The binder covers a largely helical patch on polyhydroxyalkanoic acid synthase from Ignavibacteriota. Methionine, isoleucine and phenylalanine side chains make the surface mostly hydrophobic, with lysine, glutamine and threonine offering polar partners.

Target sequence: MSRIKKQFQTKYKADELKNWVSAELLPNPMLSQAINQAAWNGYDLFLDTKIGKGNIIIRDYLVDIDFELNFIGSMASKTIEDTLDQEFKKLESKK

The binder is an antibody Fv, numbered sequentially along each chain.

Starting design: VH: EVKLLESGGGLVKPGGSLKLSCTASGISSNDLIASWVRQIPEKRLEWVASIVLGLSTLYPDSVAGRFTISRDNVRNILYLQMSSLRSEDTALYYCARGVDLEYWGQGTLVTVSS VL: DIVMTQAAFSNPVTLGTSASISCRSTKSALGSDGKQILYWYLQKPGQSPQLLIYQAYIRASGVPNRFSSSGSGTDFTLRISRVEAEDVGVYYCAQRDPKSYTFGGGTKLEIK

Co-folded model of the target and the binder:
Amino acid sequence: MSRIKKQFQTKYKADELKNWVSAELLPNPMLSQAINQAAWNGYDLFLDTKIGKGNIIIRDYLVDIDFELNFIGSMASKTIEDTLDQEFKKLESKK
Amino acid sequence: EVKLLESGGGLVKPGGSLKLSCTASGISSNDLIASWVRQIPEKRLEWVASIVLGLSTLYPDSVAGRFTISRDNVRNILYLQMSSLRSEDTALYYCARGVDLEYWGQGTLVTVSS
Amino acid sequence: DIVMTQAAFSNPVTLGTSASISCRSTKSALGSDGKQILYWYLQKPGQSPQLLIYQAYIRASGVPNRFSSSGSGTDFTLRISRVEAEDVGVYYCAQRDPKSYTFGGGTKLEIK
């Protein structure tokens, strides 16, 4: 059973993080090709995708990702995790 | 109509290299999984590579470290770079597309012989 | 490692009668999503393999309803009712998990 549970501490407030998720994280080719539905409820994002489903929860200085991968997602789980880690490193390296 | 066409097979000596190509028409390049499957002359089928989400690659131990699958989504071409070839790699190599291997090409023959 | 076992030949059948092809695996085909990730393929003489059945029970597009599959876990059976001459070929079961794709050795369907 493949599940991605990740917490990322950041230097940004929730509004900045929400904009970044929409503008930078979700358009990443690893993720965007597979999205069936994305639904915001405030700072909570529900994602239903061809590779699984789950939530991205945004708070000040924190992004919490909890995603249950289906069979296809499980085949690529390490690559997905590495992609997330890389994107958050890029975010934190900005001035 | 989906058409897959393999090319690049041929005769090669042990230790040599070949690069196979598979062109596709009638199918979008945004399918999530593309694969290579080989058929040994005694009619066994053996999976040899898959590429998932255009980036993640999977191989059986028999070819890991020697074969590399890659994909050009703009041109809709699937590749298999084979190196350190052995006589047991002699087979008809099929390109296959889809999660369930829904579409197959006609195969390209690779013969590894001294 | 997953090993999938099929007899090399079916019992010869008379046209219009039923045939059954068995497949046994060393690992359950049940995936984490509750689906059986088991496949059946047919390779007719001189042709590439073609998908017959996926998710253990679902016929691929264009496959006649005289093909069906039953079983679960490690044991599966493909059933062909009213066998026709065009059904001649080698039938492969296959199983997939997140790391691998494994084919059985194939079962050749013979007509009396």

All structures and binding outcomes here are computational estimates, and none has been measured. Each variant is compared with the reference, the best design so far, which changes only when a variant improves on it.

## Variant 1: two charges

In the model, does heavy-chain L58E with light-chain P98R tighten or loosen the complex?

Result: It loosens the modelled complex greatly. In the reference, heavy-chain L58 rests on target M75, and light-chain P98 fits against target F71, S74 and M75. The variant has no reliable pose, but burying charges on this greasy patch is a likely cost.

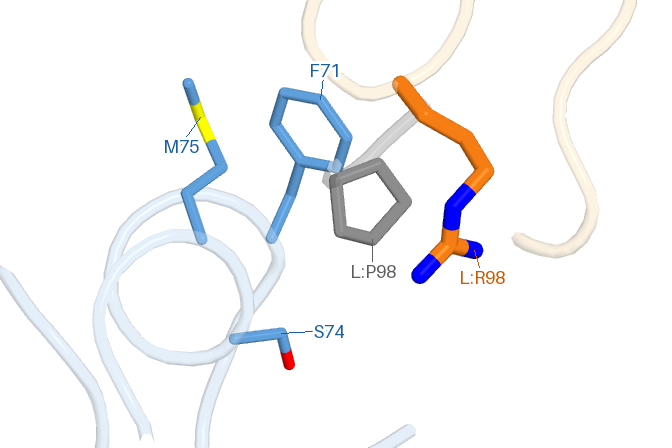
Light-chain P98R beside target F71, S74 and M75, with the old side chain gray, the new one orange and target residues blue. The close-ups each come from a single predicted structure, whose polar contacts are dashed; the text follows the consensus of the predictions, so the two can differ.

## Variant 2: two serines

What is the net effect of heavy-chain L53S with light-chain P98S?

Result: A net loss in predicted binding. Heavy-chain L53 nestles among target M30, I51, A76 and I80. The new contacts are uncertain, but small, polar serines probably give up hydrophobic packing there and around target F71.

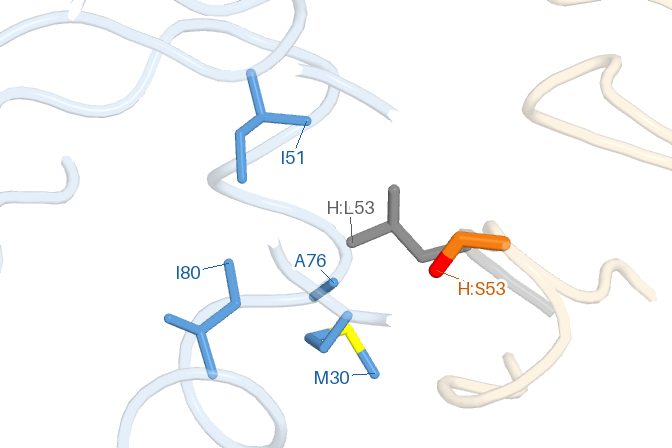
Heavy-chain L53S, laid onto the reference pose, with target M30, I51, A76 and I80.

## Variant 3: CDR-H2 and CDR-L1

Is there reason to worry about heavy-chain L53Q/L58I with light-chain I37G?

Result: Yes, binding is predicted to worsen. Glutamine brings a polar amide to the hydrophobic site by target I51, isoleucine reshapes the side chain that meets target M75, and glycine removes one that touches target F71. Without a dependable pose, any of these could be responsible.

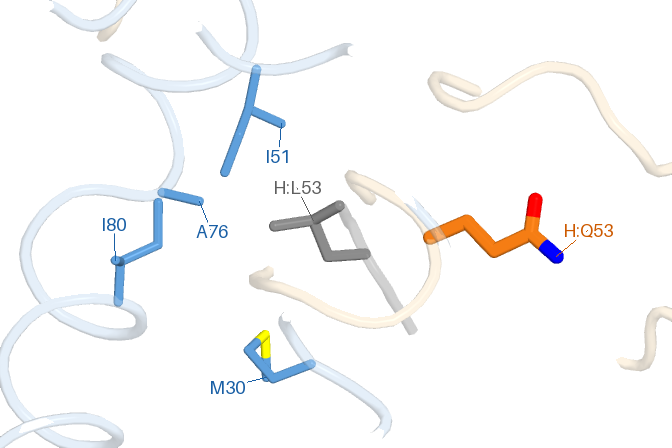
Heavy-chain L53Q among target M30, I51, A76 and I80.

## Variant 4: hydrophobic residues in CDR-L3

Does light-chain R96I/P98F reduce binding?

Result: Yes, predicted binding drops. Both original residues lie against target F71, and the variant cannot be placed confidently. Hydrophobicity alone seems insufficient here: proline's compact ring and backbone constraint may matter too.

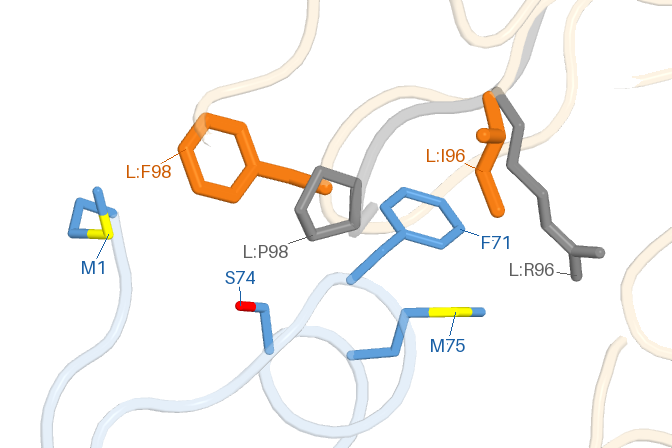
Light-chain R96I/P98F, laid onto the reference pose, with target M1, F71, S74 and M75.

## Variant 5: larger residues in CDR-H2

What happens to affinity with heavy-chain V52W/L55F/S56L?

Result: Predicted affinity falls sharply. Heavy-chain V52 touches target M75, heavy-chain L55 meets target M30, and heavy-chain S56 sits on target A76 while hydrogen-bonding to target T79. No trustworthy pose emerges, and enlarging all three plausibly crowds a loop already close to the helix.

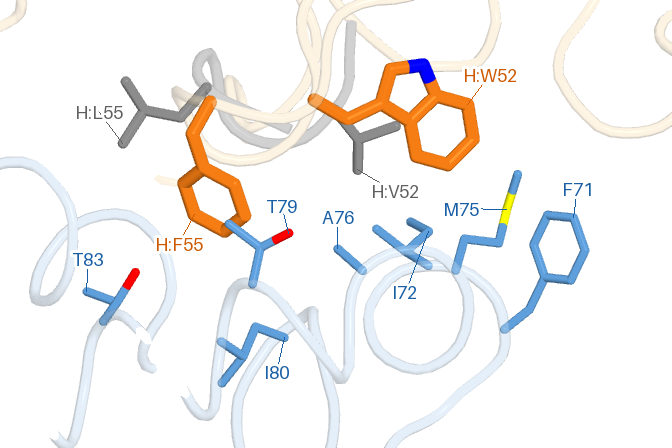
Heavy-chain V52W/L55F with target residues including M75, A76, T79 and T83.

## Variant 6: CDR-H1 and CDR-L3

Would you keep or drop heavy-chain L32Y with light-chain D97S?

Result: Drop it; predicted binding suffers. Heavy-chain L32 lies against target K50 and I72, whereas light-chain D97 only grazes target F71. The tyrosine ring may fit the leucine's space poorly, though the new arrangement is unresolved.

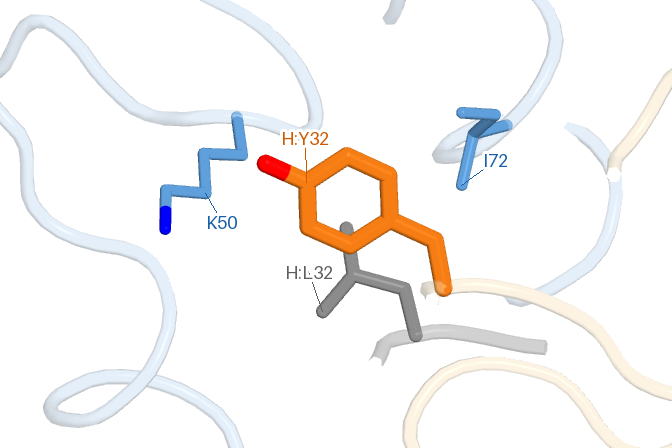
Heavy-chain L32Y beside target K50 and I72.

## Variant 7: neighbours in CDR-H2

Does heavy-chain G54V/L55R tighten or loosen the modelled complex?

Result: It tightens the modelled complex and becomes the reference. Where glycine has no steady contact, valine covers target P29 and M30. Arginine keeps leucine's contact with target M30, reaches target T79 and hydrogen-bonds to target T83. Its long hydrocarbon stem and polar tip appear to suit this boundary between greasy and polar surface. Heavy-chain S56 also settles against target T79.

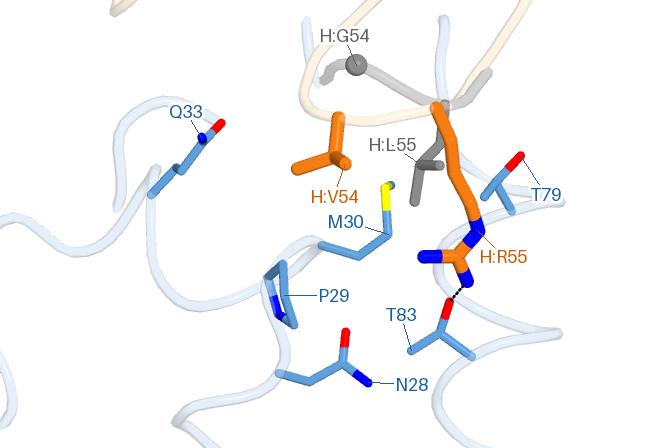
Heavy-chain G54V/L55R with target residues including P29, M30, T79 and T83.

## Variant 8: three loops

What is the net effect of heavy-chain V54L/V99Y with light-chain S32T?

Result: A large net loss in computed binding. Heavy-chain V54 covers target P29 and M30, heavy-chain V99 meets target I72, and light-chain S32 touches target M1 and hydrogen-bonds to its backbone. Each replacement adds bulk at an existing contact, which suggests crowding, although there is no firm pose to confirm it.

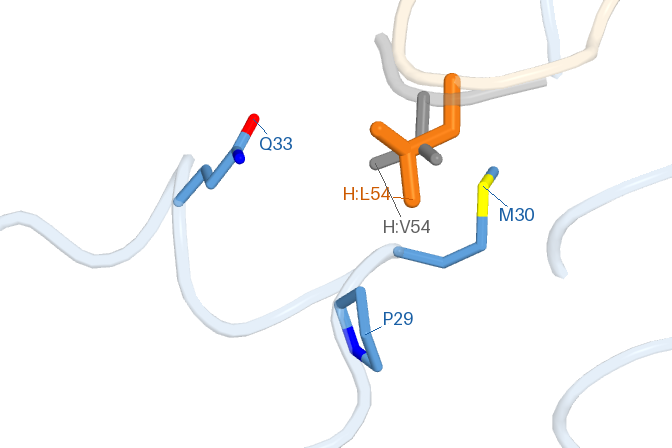
Heavy-chain V54L beside target P29, M30 and Q33.

## Variant 9: lysine and tyrosine

Should heavy-chain S56K with light-chain P98Y be a concern?

Result: Yes, binding is expected to be much worse. Heavy-chain S56 sits close against target A76 and T79, as light-chain P98 does against target F71, S74 and M75. The variant's placement is uncertain, but a long lysine and a broad tyrosine probably exceed the room available.

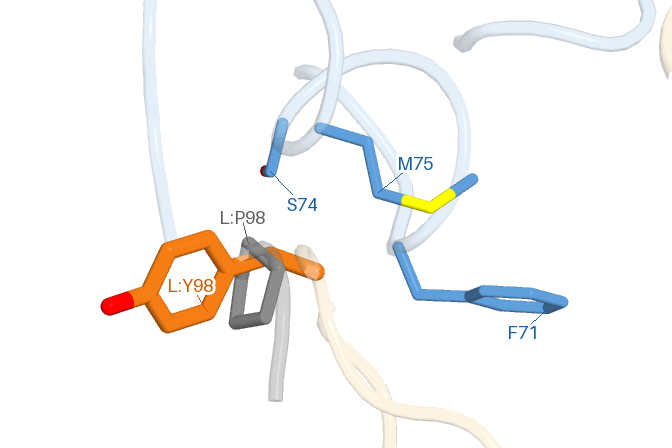
Light-chain P98Y beside target F71, S74 and M75.

## Variant 10: three consecutive positions

Does heavy-chain V54F/R55T/S56T reduce binding?

Result: Yes, the model predicts a reduction. Heavy-chain F54 leans on target Q33 instead of P29 and M30. Heavy-chain T55 loses the bond to target T83 and only brushes target M30 and T79, while heavy-chain T56 keeps its bond to target T79. Heavy-chain L53 gains packing with target A76 and I80, but the light chain loses packing with target M1 and S74. The losses apparently dominate.

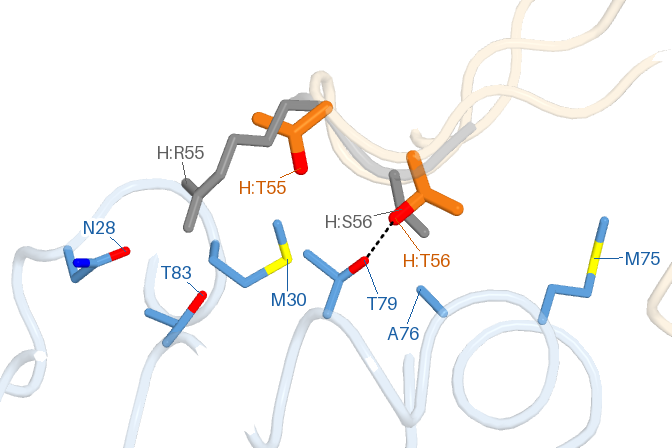
Heavy-chain R55T/S56T with target residues including M30, A76, T79 and T83.

## Variant 11: isoleucine and two aromatics

What happens to affinity with heavy-chain V54I/L58F and light-chain D97W?

Result: Computed affinity falls steeply. The replacements enlarge side chains facing target P29 and M30, target M75 and target F71, respectively. Overfilling is a reasonable guess, but the new contacts cannot be assigned.

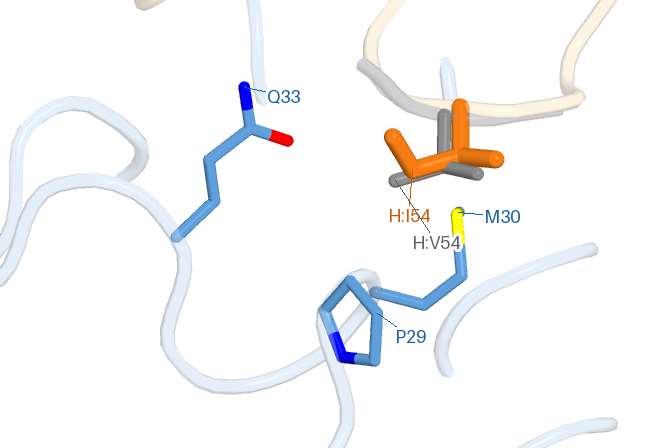
Heavy-chain V54I beside target P29, M30 and Q33.

## Variant 12: rearranged charges

Would you keep or drop heavy-chain R55S/V99K with light-chain R96N?

Result: Drop it; modelled binding weakens. Heavy-chain S55 lacks arginine's bond to target T83 and scarcely reaches target M30 and T79, and heavy-chain V54 loses target M30. These losses seem to outweigh the rest: heavy-chain K99 contacts target F71 as well as I72, light-chain N96 stays on target F71, and light-chain K99 gains a hydrogen bond to target S77.

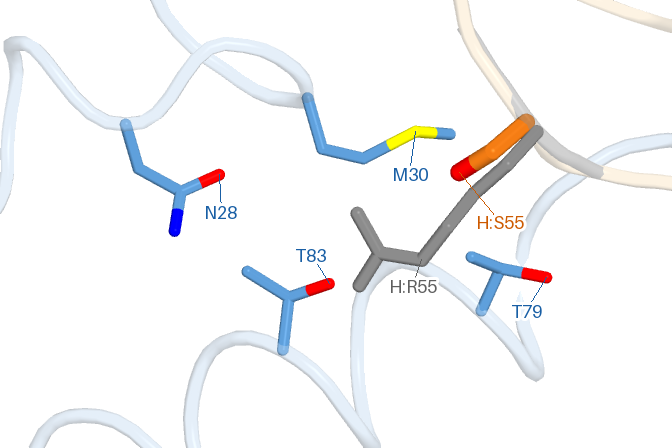
Heavy-chain R55S with target N28, M30, T79 and T83.

## Variant 13: smaller side chains

Does heavy-chain V54S/R55G with light-chain R96A tighten or loosen the complex?

Result: It loosens the predicted complex, and the pose shifts. Heavy-chain S54 gives up target P29 and M30 for a glancing contact with target Q33. Heavy-chain G55 retains none of arginine's contacts, and light-chain A96 hardly reaches target F71. These residues are probably too short to hold the original arrangement.

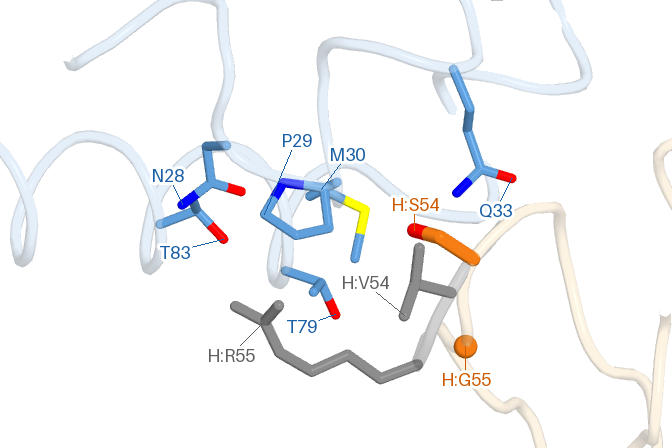
Heavy-chain V54S/R55G with target residues including P29, M30, Q33 and T83.

## Variant 14: asparagine and tyrosine

What is the net effect of heavy-chain V54N/R55Y?

Result: A net loss in expected binding. Asparagine trades packing against target P29 and M30 for a hydrogen bond to target Q33. Tyrosine keeps target M30 but loses target T79 and T83, and heavy-chain L53 comes away from target M30. The new bond apparently cannot repay what is lost.

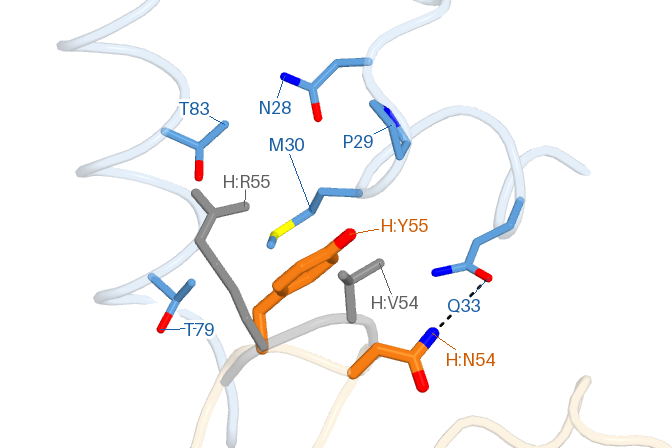
Heavy-chain V54N/R55Y with target residues including M30, Q33, T79 and T83.

## Variant 15: valine and serine

Is there reason to worry about heavy-chain I33V with light-chain D97S?

Result: No, binding is predicted to improve, and this becomes the reference. Heavy-chain V33 still rests on target M75, light-chain S97 still only skims target F71, and heavy-chain V99 gains contact with target F71. The loops may settle more closely, but the contacts explain little. Light-chain D97S also appears in the unfavorable variant 6, so it does not ensure a gain.

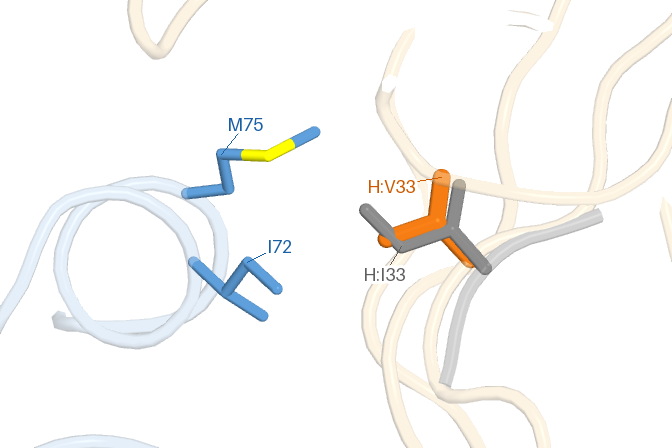
Heavy-chain I33V beside target I72 and M75.

## Variant 16: CDR-H1 and CDR-H2

Does heavy-chain N30D/A34M/S56A reduce binding?

Result: No, predicted binding increases, and all three replacements carry forward. Heavy-chain D30 forms a salt bridge with target K50, where asparagine has no steady contact. Heavy-chain A56 stays against target A76 and T79 without serine's hydrogen bond, and heavy-chain L53 gains target Q33. Heavy-chain position 34 has no lasting target contact before or after. The salt bridge is a plausible contributor, but it is not tested alone.

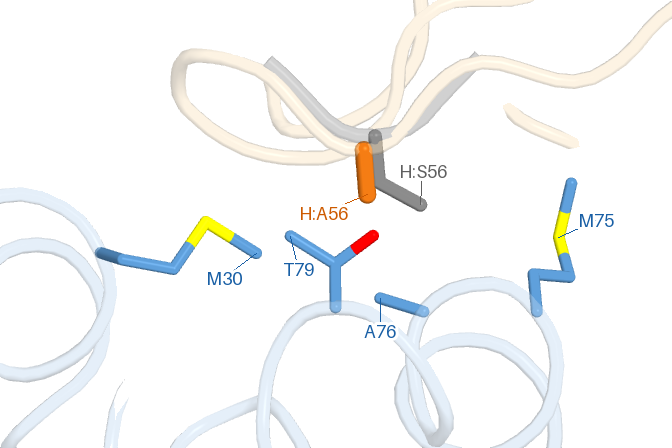
Heavy-chain S56A with target M30, M75, A76 and T79.

## Variant 17: CDR-L1

What happens to affinity with light-chain D33E/I37L?

Result: Predicted affinity holds about steady, so the reference stays. Neither original residue contacts the target consistently in this reference. The longer glutamate reaches target M1 and hydrogen-bonds to the backbone of target F71, and leucine lies against that same phenylalanine. The contacts do not explain why no gain follows.

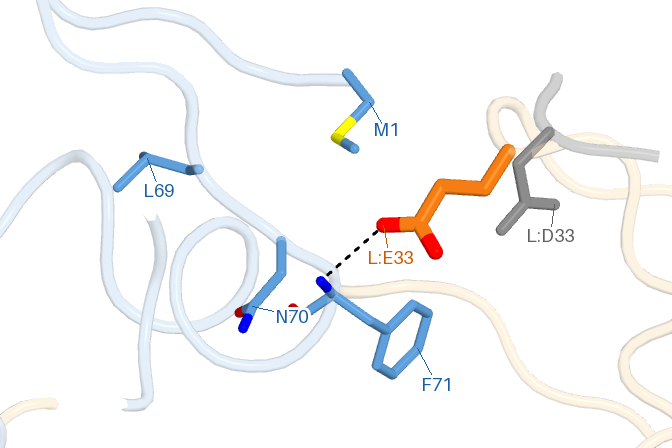
Light-chain D33E with target M1, L69, N70 and F71.

## What this target wants

The best design is variant 16, predicted to bind far better than the start. It carries heavy-chain N30D/I33V/A34M/G54V/L55R/S56A and light-chain D97S.

Final design: VH: EVKLLESGGGLVKPGGSLKLSCTASGISSDDLVMSWVRQIPEKRLEWVASIVLVRATLYPDSVAGRFTISRDNVRNILYLQMSSLRSEDTALYYCARGVDLEYWGQGTLVTVSS VL: DIVMTQAAFSNPVTLGTSASISCRSTKSALGSDGKQILYWYLQKPGQSPQLLIYQAYIRASGVPNRFSSSGSGTDFTLRISRVEAEDVGVYYCAQRSPKSYTFGGGTKLEIK

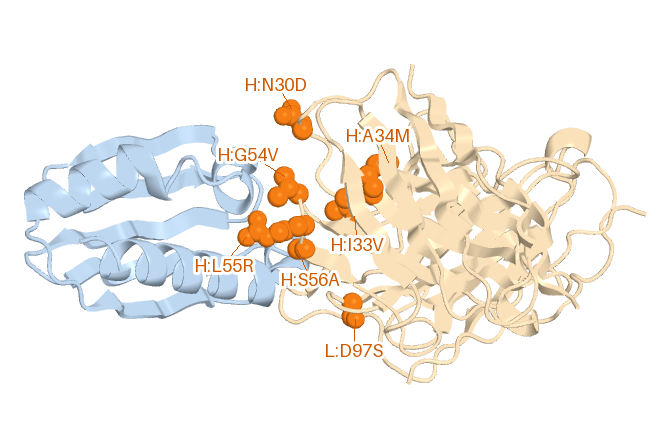
The whole final complex, with the target pale blue, the binder pale orange and side chains that differ from the start as orange spheres.

The predictions favor modestly sized nonpolar side chains over target F71, I72 and M75. Heavy-chain L32, V33, V52, L58 and V99 provide these, together with light-chain P98 and further packing from light-chain R96. Heavy-chain L53 and V54 extend that cover across target P29, M30, Q33 and I51.

Around this core, they favor charges with a partner in reach: an acid at heavy-chain 30 for target K50, and arginine at heavy-chain 55 to span target M30 and T79 and bond to target T83. Heavy-chain 56 does best small and need not form a hydrogen bond.

They disfavor added aromatic bulk at close contacts, polar residues at heavy-chain 53 or 54, and replacing heavy-chain V54, heavy-chain R55 or light-chain P98. Because every variant combines replacements, these preferences for single positions remain inferences.